The surface covered by this nanobody ran across the helices of a HigA2-like helix-turn-helix protein from Pseudomonadota and along an extended stretch near the end of its chain.

Target sequence: MKLRSEIMLALKDYIHRVHLSQSQAAKAFGVTQPRISDFTSGKVDEFGLDALVNMAGKAGLRVELHILEVAR

Starting nanobody: QVQLQESGGGLVQAGGSLRLSCAASRSIDNINILNWYRQPPGMQRELVATININGLIIYADSVKGRFTISRDRARNTVYLQMNSLKPEDTGVYYCNAYNGWVGTGRVDDYWGQGTQVTVSS

Computed backbone of the complex, before any changes:
Amino acid sequence: MKLRSEIMLALKDYIHRVHLSQSQAAKAFGVTQPRISDFTSGKVDEFGLDALVNMAGKAGLRVELHILEVAR
Amino acid sequence: QVQLQESGGGLVQAGGSLRLSCAASRSIDNINILNWYRQPPGMQRELVATININGLIIYADSVKGRFTISRDRARNTVYLQMNSLKPEDTGVYYCNAYNGWVGTGRVDDYWGQGTQVTVSS
């Protein structure tokens, strides 16, 4: 799933670039601290697309979807 | 390209106040995340405060209740009001603007040059 991977990368990059602690990341993403611990520890299969989109929205990241039409 | 310029630093006695300003060369209306960092002498740069486009504000525990981040969209400026200053608040303060887009892989990360804050005991 390419979109899921892109959102996860953006959220991880946000934590690193801003230098957020786990508790700060939880606040920024609108989730619990145990949920962030799962995210950062690599339990990524437990995060569906809907959860990741909600986290990105809370963090203030723009989600831009480019739906490409088949060229004729 | 966004250019950021900090001002308002200086020498102040403990218990005093300073207001830092960060002027942007372009509108900050579309900047997702605006940050203040500081680098104390001989230490790593650390987050002081962050404000995102949705109005969410997060402070470092060491400055909660003493510092306030704000923005003025009309003046394209971000502020850091620093009250009850302590010697451990001494350092170079940097303004940062960060845009991240999911889907395109684009990241914009802009830094000011820094302004020195020195708090004497």
């Amino acid at each position: 799933m390419k979109l899921r991977s892109e959102i996860m990368l953006a959220l991880k990059d946000y934590i690193h670039r801003v230098h957020l602690s786990q508790s700060q990341a939880a606040k920024a993403f609108g989730v619990t601290q145990p949920r962030i611990s799962d995210f950062t520890s690599g339990k990524v299969d437990e995060f569906g697309l809907d959860a990741l989109v909600n986290m990105a929205g809370k963090a203030g990241l723009r989600v831009e979807l480019h739906i490409l039409e088949v060229a004729r | 390209q966004v250019q950021l310029q900090e001002s308002g630093g200086g020498l102040v006695q403990a218990g005093g106040s300073l207001r830092l300003s960060c002027a942007a060369s372009r509108s900050i209306d579309n900047i997702n995340i605006l940050n203040w960092y500081r680098q104390p002498p001989g230490m790593q740069r650390e987050l002081v405060a962050t404000i995102n486009i949705n109005g969410l504000i997060i402070y470092a525990d060491s400055v909660k209740g003493r510092f306030t981040i704000s923005r003025d969209r009309a003046r394209n400026t971000v502020y850091l009001q620093m009250n009850s200053l302590k010697p451990e608040d001494t350092g170079v303060y940097y303004c940062n603007a960060y845009n991240g887009w999911v889907g395109t892989g684009r990241v914009d990360d802009y830094w000011g040059q820094g302004t020195q804050v020195t708090v004497s005991s």

Residues are numbered sequentially along each chain, without an antibody scheme. All structures were modelled and all outcomes computed by comparing those models, with nothing measured.

At the start, CDR1 lay by target Y14, G60 and R62, and CDR2 reached from Q24–A28 to G57–G60. CDR3 spread from E6–R17 to R62–H66, while framework residues Y37 and L47 met target V18. Every swap below was in the binder and was judged against the reference, the best design up to that point.

With I57K included, the binder was predicted to outbind the starting design, and it became the reference. In CDR2, I57 had made no lasting contact, whereas K57 hydrogen-bonded to target K27 through its backbone. The lysine side chain presumably helped indirectly, perhaps by suiting an exposed position.

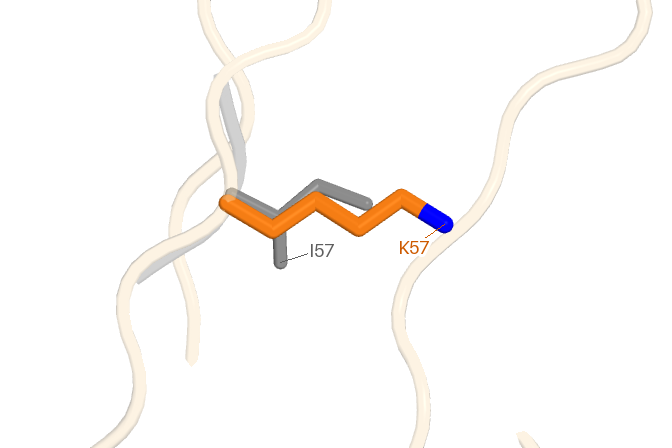
I57K, with no target residue near enough to draw; close-ups show old side chains in gray, new ones in orange and target residues in blue. The close-ups each come from a single predicted structure, whose polar contacts are dashed; the discussion ignores those that don't recur across predictions.

For I31W/N32W/Y59Q, the model indicated a weaker interface. W31 gained a hold on target R62, but W32 gave up the asparagine's hydrogen bond to the G60 backbone. Q59 lost the backbone bond to target Q24, and CDR2 loosened from K27. One new contact apparently could not offset losses in two loops.

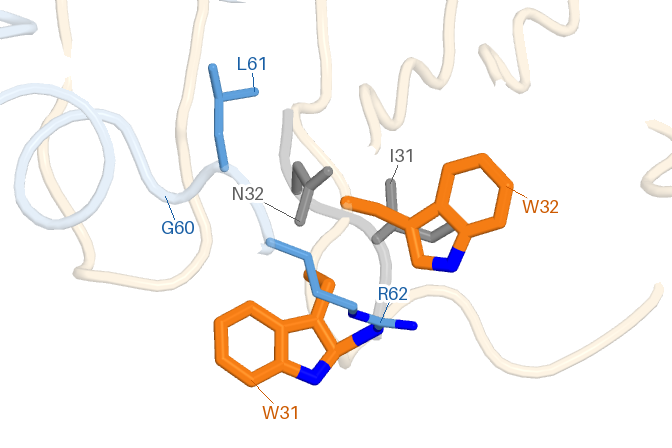
N32W and I31W beside target G60, L61 and R62.

Taken as a whole, K57Y/G100Y was expected to bind less tightly than the reference. Y57 kept the backbone bond to target K27. In CDR3, Y100 lay against target A10 and D13 and paired backbones with R62, although binder I53 and V107 lost their contacts. Neither swap could be singled out.

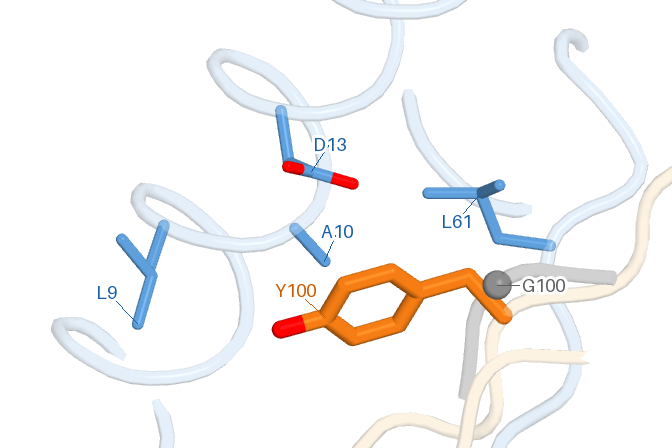
G100Y with target L9, A10, D13 and L61.

The I31V/D109G pair was roughly neutral for predicted affinity and was not kept. I31 had only grazed target R62, so there was little to lose. G109 removed a salt bridge to target R17, which this design could apparently spare.

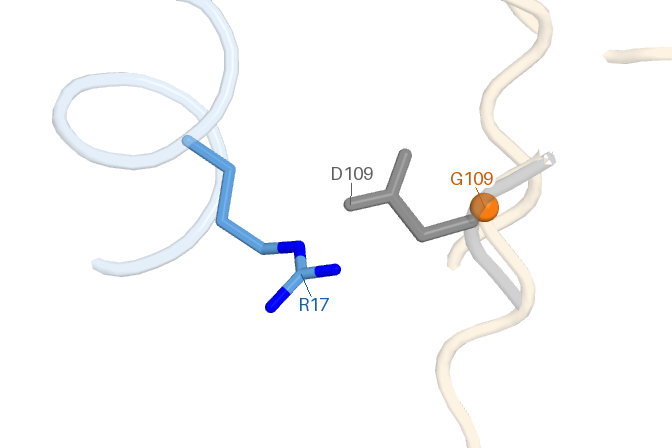
D109G next to target R17.

Computed binding for N30R/N52R/I58F was far weaker, and the model could not place the binder reliably. N30 had touched target R62, N52 had hydrogen-bonded to the K58 and A59 backbone, and I58 had rested on Q24, K27 and A28. Larger side chains may have crowded these sites, and two added arginines near basic target residues may have been repelled.

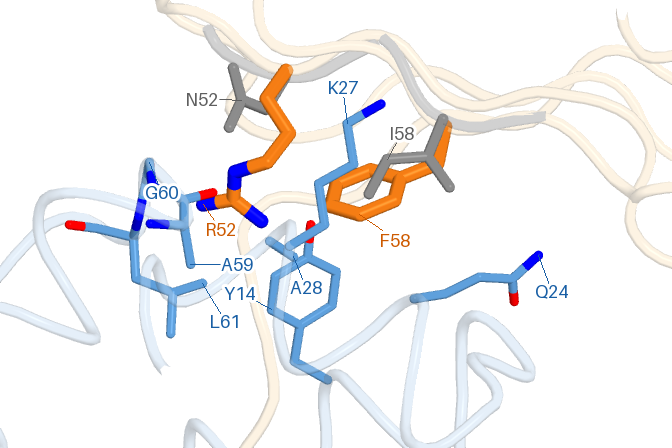
N52R and I58F, laid onto the earlier design's pose, with target Y14, Q24, K27, A28, A59, G60 and L61.

The prediction for N30D/N32R/V102T was a probable gain in affinity, and all three swaps were carried forward. The contacts did not explain it. D30 let go of target R62, and R32 lay along G60 and R62 despite the like charge. T102 made only glancing contact, where valine had touched target E6, I7 and V63.

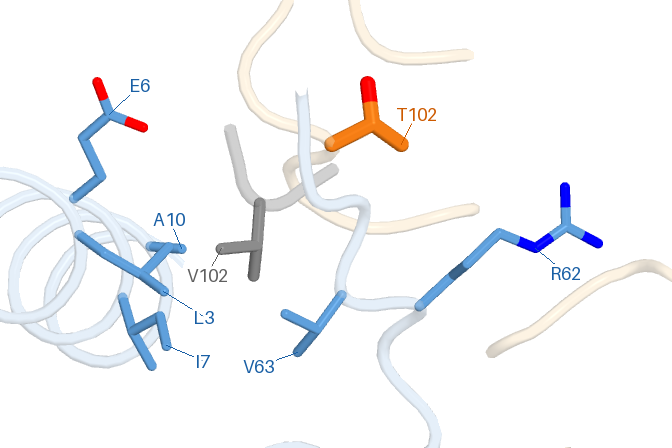
V102T among target L3, E6, I7, A10, R62 and V63.

With N99S/G103F, the binder was predicted to underperform the reference. F103 spread over target L3, E6, I7, V63 and E64, where glycine had made no lasting contact, while S99 lost a faint touch on L61. More contact did not translate into a better result.

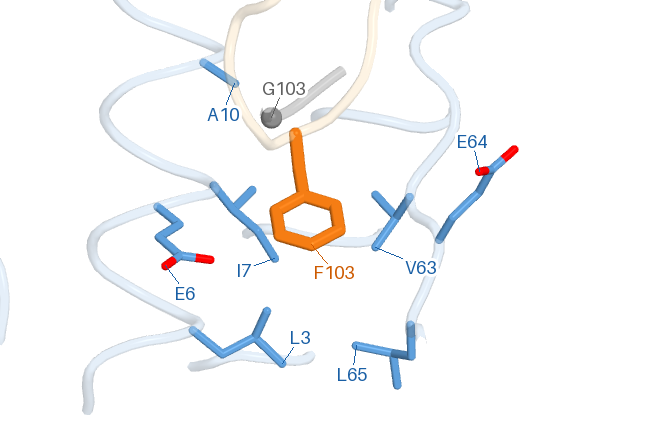
G103F, with the old binder laid onto the new pose, near target L3, E6, I7, A10, V63, E64 and L65.

For Y98F/G100Q, the model indicated a stronger interface, and this variant became the reference. F98 kept the tyrosine's contacts with target Y14, R17 and V18. Where glycine had merely brushed L61, Q100 lay against A10, Y14 and L61, hydrogen-bonded to D13 and the A10 backbone, and paired backbones with R62. A flexible chain with an amide tip plausibly suited this partly polar site, though the two swaps shared the credit.

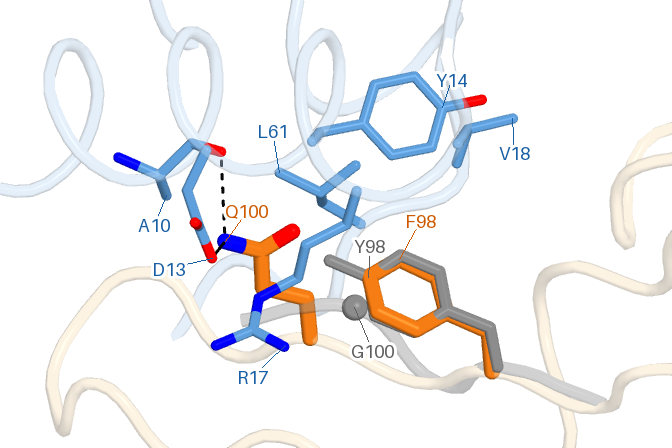
Y98F and G100Q with target A10, D13, Y14, R17, V18 and L61.

Taken together, Y59H/F98D/W101L was expected to bind far less tightly. H59 stayed marginal at target Q24. D98 traded the ring's broad contact for a salt bridge to R17, and L101 lost the tryptophan's hold on R62 and E64. A charge pair seemed a poor exchange for two aromatic surfaces.

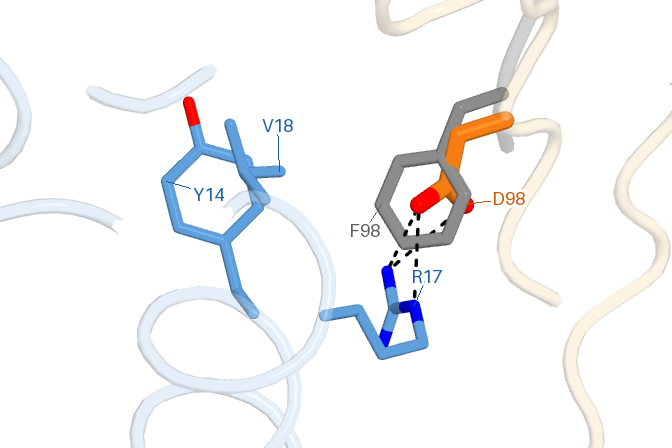
F98D facing target Y14, R17 and V18.

The T102E swap sharply reduced predicted affinity. In the reference, T102 had by then settled against target I7, A10, L61 and V63, with hydrogen bonds to the R62 and E64 backbone. Glutamate lost all of this and brought its charge close to E64. The site evidently favored a small, uncharged, branched side chain, as both valine and threonine were.

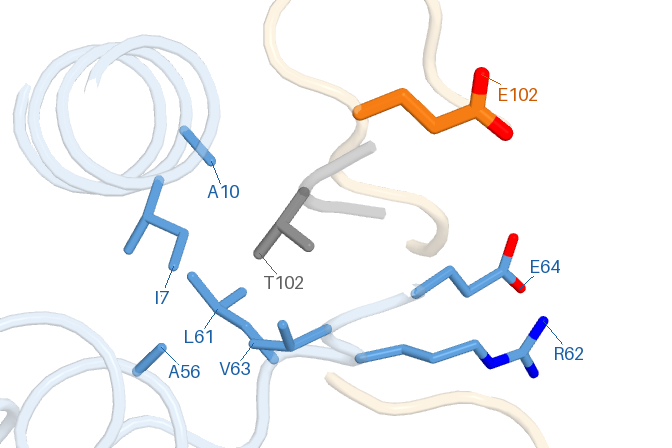
T102E with target I7, A10, A56, L61, R62, V63 and E64.

Computed binding for R32L/G103Y was far below that of the reference. R32 had hydrogen-bonded to the target G60 backbone and lain along G60–R62, whereas L32 touched only L61. Y103 scarcely reached target E64. Like tryptophan earlier, leucine failed to make the G60 bond, which suggested a need for a suitably placed donor.

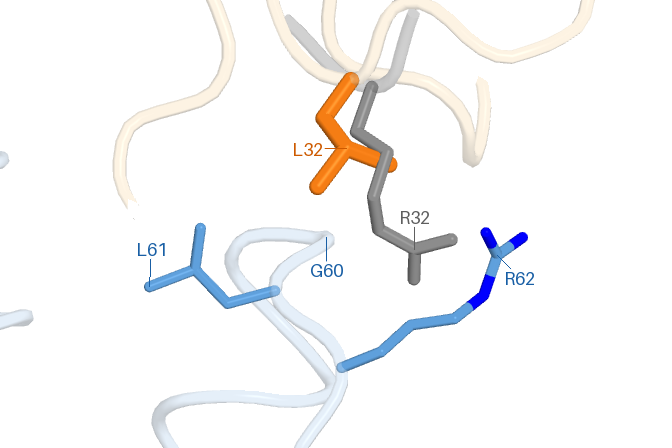
R32L beside target G60, L61 and R62.

The prediction for N35P/Y59R/F98W was a large loss in affinity. W98 kept the ring contacts and added target L61, and R59 made a backbone bond to Q24. However, P35 lost a slight contact with target V18, and binder Y37 came away from V18 too. Proline may have distorted the strand leading to Y37, although no variant tested it alone.

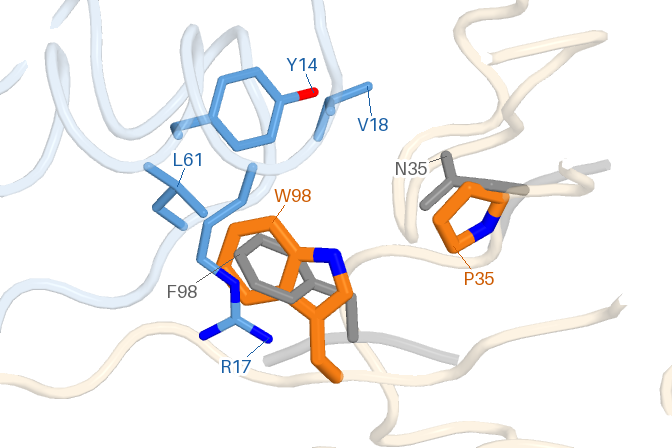
F98W and N35P with target Y14, R17, V18 and L61.

With G103F alone, the binder was predicted to track the reference closely, and the swap was set aside. The ring reached target L3, I7, E64 and L65, but neighboring T102 lost I7, A10 and its bond to the E64 backbone. Gains and losses appeared to cancel.

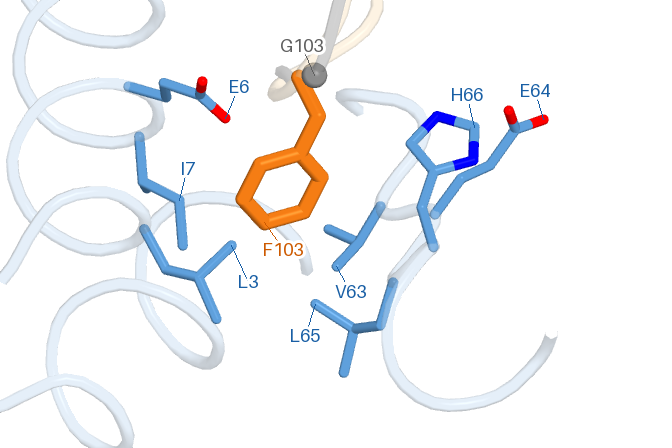
G103F near target L3, E6, I7, V63, E64, L65 and H66.

For I53L/F98Y/G103R, the model indicated a much weaker interface. L53 lost a slight contact with target G60, and R103 only skimmed E6. Y98 kept R17 but left Y14 and V18, while binder R32 and Q100 each lost a hydrogen bond to the target backbone. The loosening thus extended beyond the swapped positions.

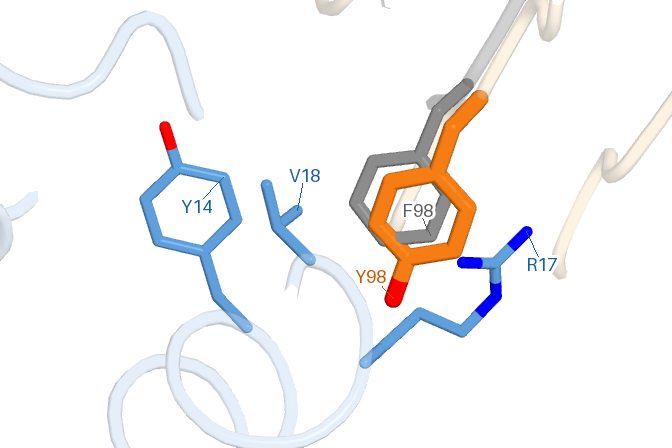
F98Y with target Y14, R17 and V18.

On the newer reference, N99S/G103F was again expected to bind less tightly. F103 covered target L3, E6, I7 and V63, but binder F98 left Y14 and R32 left G60. Since G103F alone had been neutral, the comparison implicated N99S. N99 hardly met the target, so its role may have been to shape CDR3.

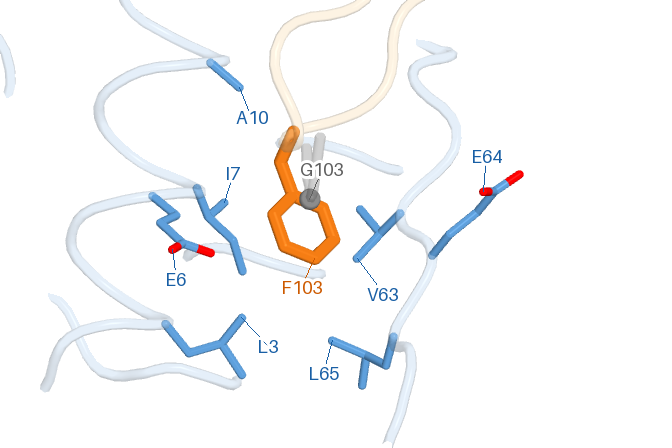
G103F with target L3, E6, I7, A10, V63, E64 and L65.

The L56Q/F98Y/V107N swaps reduced predicted affinity. Q56 exchanged leucine's contact with target K27 and A28 for a hydrogen bond to the K27 backbone. N107 left R17, Y98 again held only R17, and Q100 lost its bonds to D13 and R62. Polar groups seemed to serve these sites less well than the nonpolar surfaces they replaced.

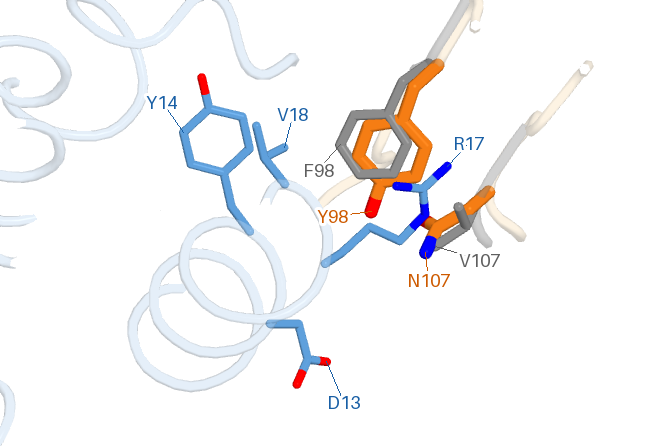
F98Y and V107N with target D13, Y14, R17 and V18.

Computed binding for I33R/N99L/G103L was far weaker than for the reference. R33 kept isoleucine's contact with target Y14, reached V18, and added hydrogen bonds to Y14 and the A59 backbone, while L103 touched I7. Yet binder L47 lost V18, R32 lost R62, and L99 made no lasting contact. Burying an arginine or disturbing position 99 could each have contributed.

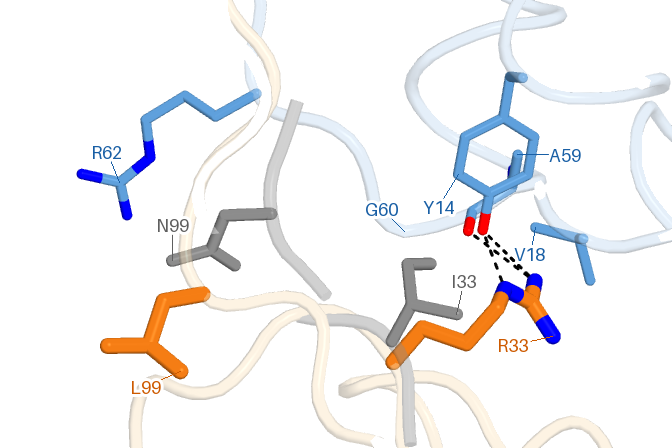
I33R and N99L with target Y14, V18, A59, G60 and R62.

The prediction for G103F/D109E was a probable gain in affinity, and the variant became the reference. F103 rested on target L3 and E6, and E109 formed a salt bridge with R17, which D109 had only grazed in the preceding reference. Because G103F alone had been neutral, the gain pointed to glutamate's longer reach, on its own or together with the ring.

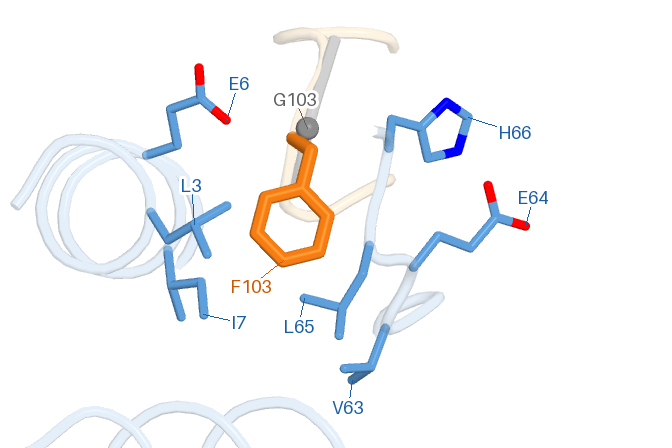
G103F beside target L3, E6, I7, V63, E64, L65 and H66.

With F98Y alone, the binder was predicted to underperform the reference. Tyrosine retained target R17 but lost Y14 and V18, although binder W101 picked up Y14 and R17. With Q100 present, this site seemed to leave no comfortable place for the added hydroxyl.

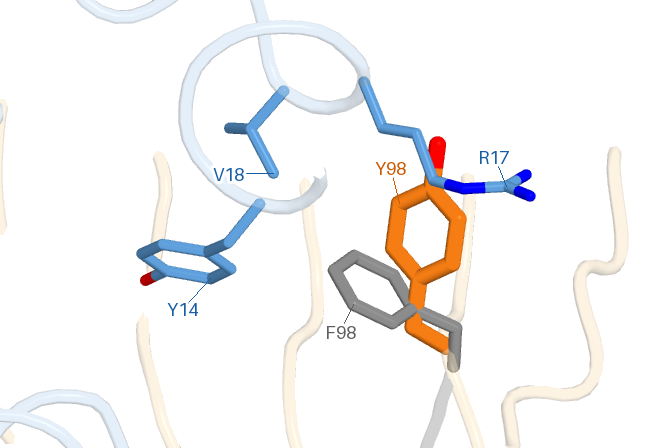
F98Y facing target Y14, R17 and V18.

The best design was therefore the G103F/D109E variant, carrying N30D/N32R/I57K/Y98F/G100Q/V102T/G103F/D109E in all. Its interface was modelled with confidence, and its predicted binding was far better than at the start.

Final sequence: QVQLQESGGGLVQAGGSLRLSCAASRSIDDIRILNWYRQPPGMQRELVATININGLKIYADSVKGRFTISRDRARNTVYLQMNSLKPEDTGVYYCNAFNQWTFTGRVDEYWGQGTQVTVSS

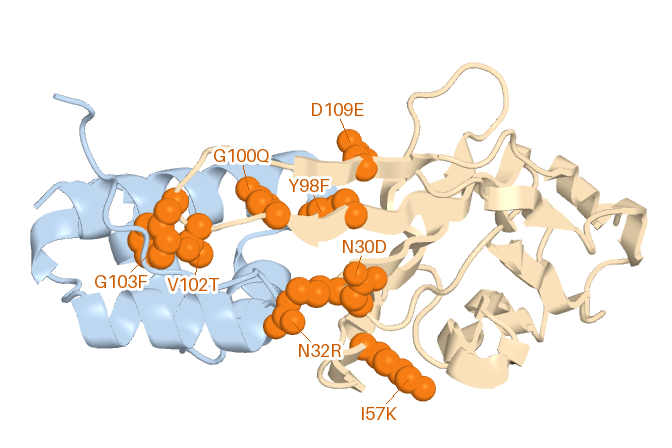
The final complex, with the target in pale blue, the binder in pale orange and side chains that differ from the start as orange spheres.

The predictions favored a CDR3 that joined the target's A10–V18 helix to its L61–E64 stretch. That meant phenylalanine at binder position 98 against Y14, R17 and V18, glutamine at 100 bonding to A10 and D13, and a small uncharged residue at 102 beside I7 and V63. The best design also kept N99 and W101, and paired F103 with an E109 that reached target R17. Around this core, the models favored a donor at 32 for the G60 backbone, N52 and N54 bonding to the G57–A59 backbone, nonpolar L56 and I58 over K27 and A28, lysine at 57, and Y37 and L47 on V18.

The clearest things to avoid were a negative charge at binder position 102, a hydroxyl on the ring at 98 alongside Q100, and replacement of N99. Nonpolar residues at 32, proline at 35 and extra bulk at 52 and 58 appeared only in poorly ranked combinations and remained suspect. Added contacts often brought no predicted gain when established ones were lost elsewhere.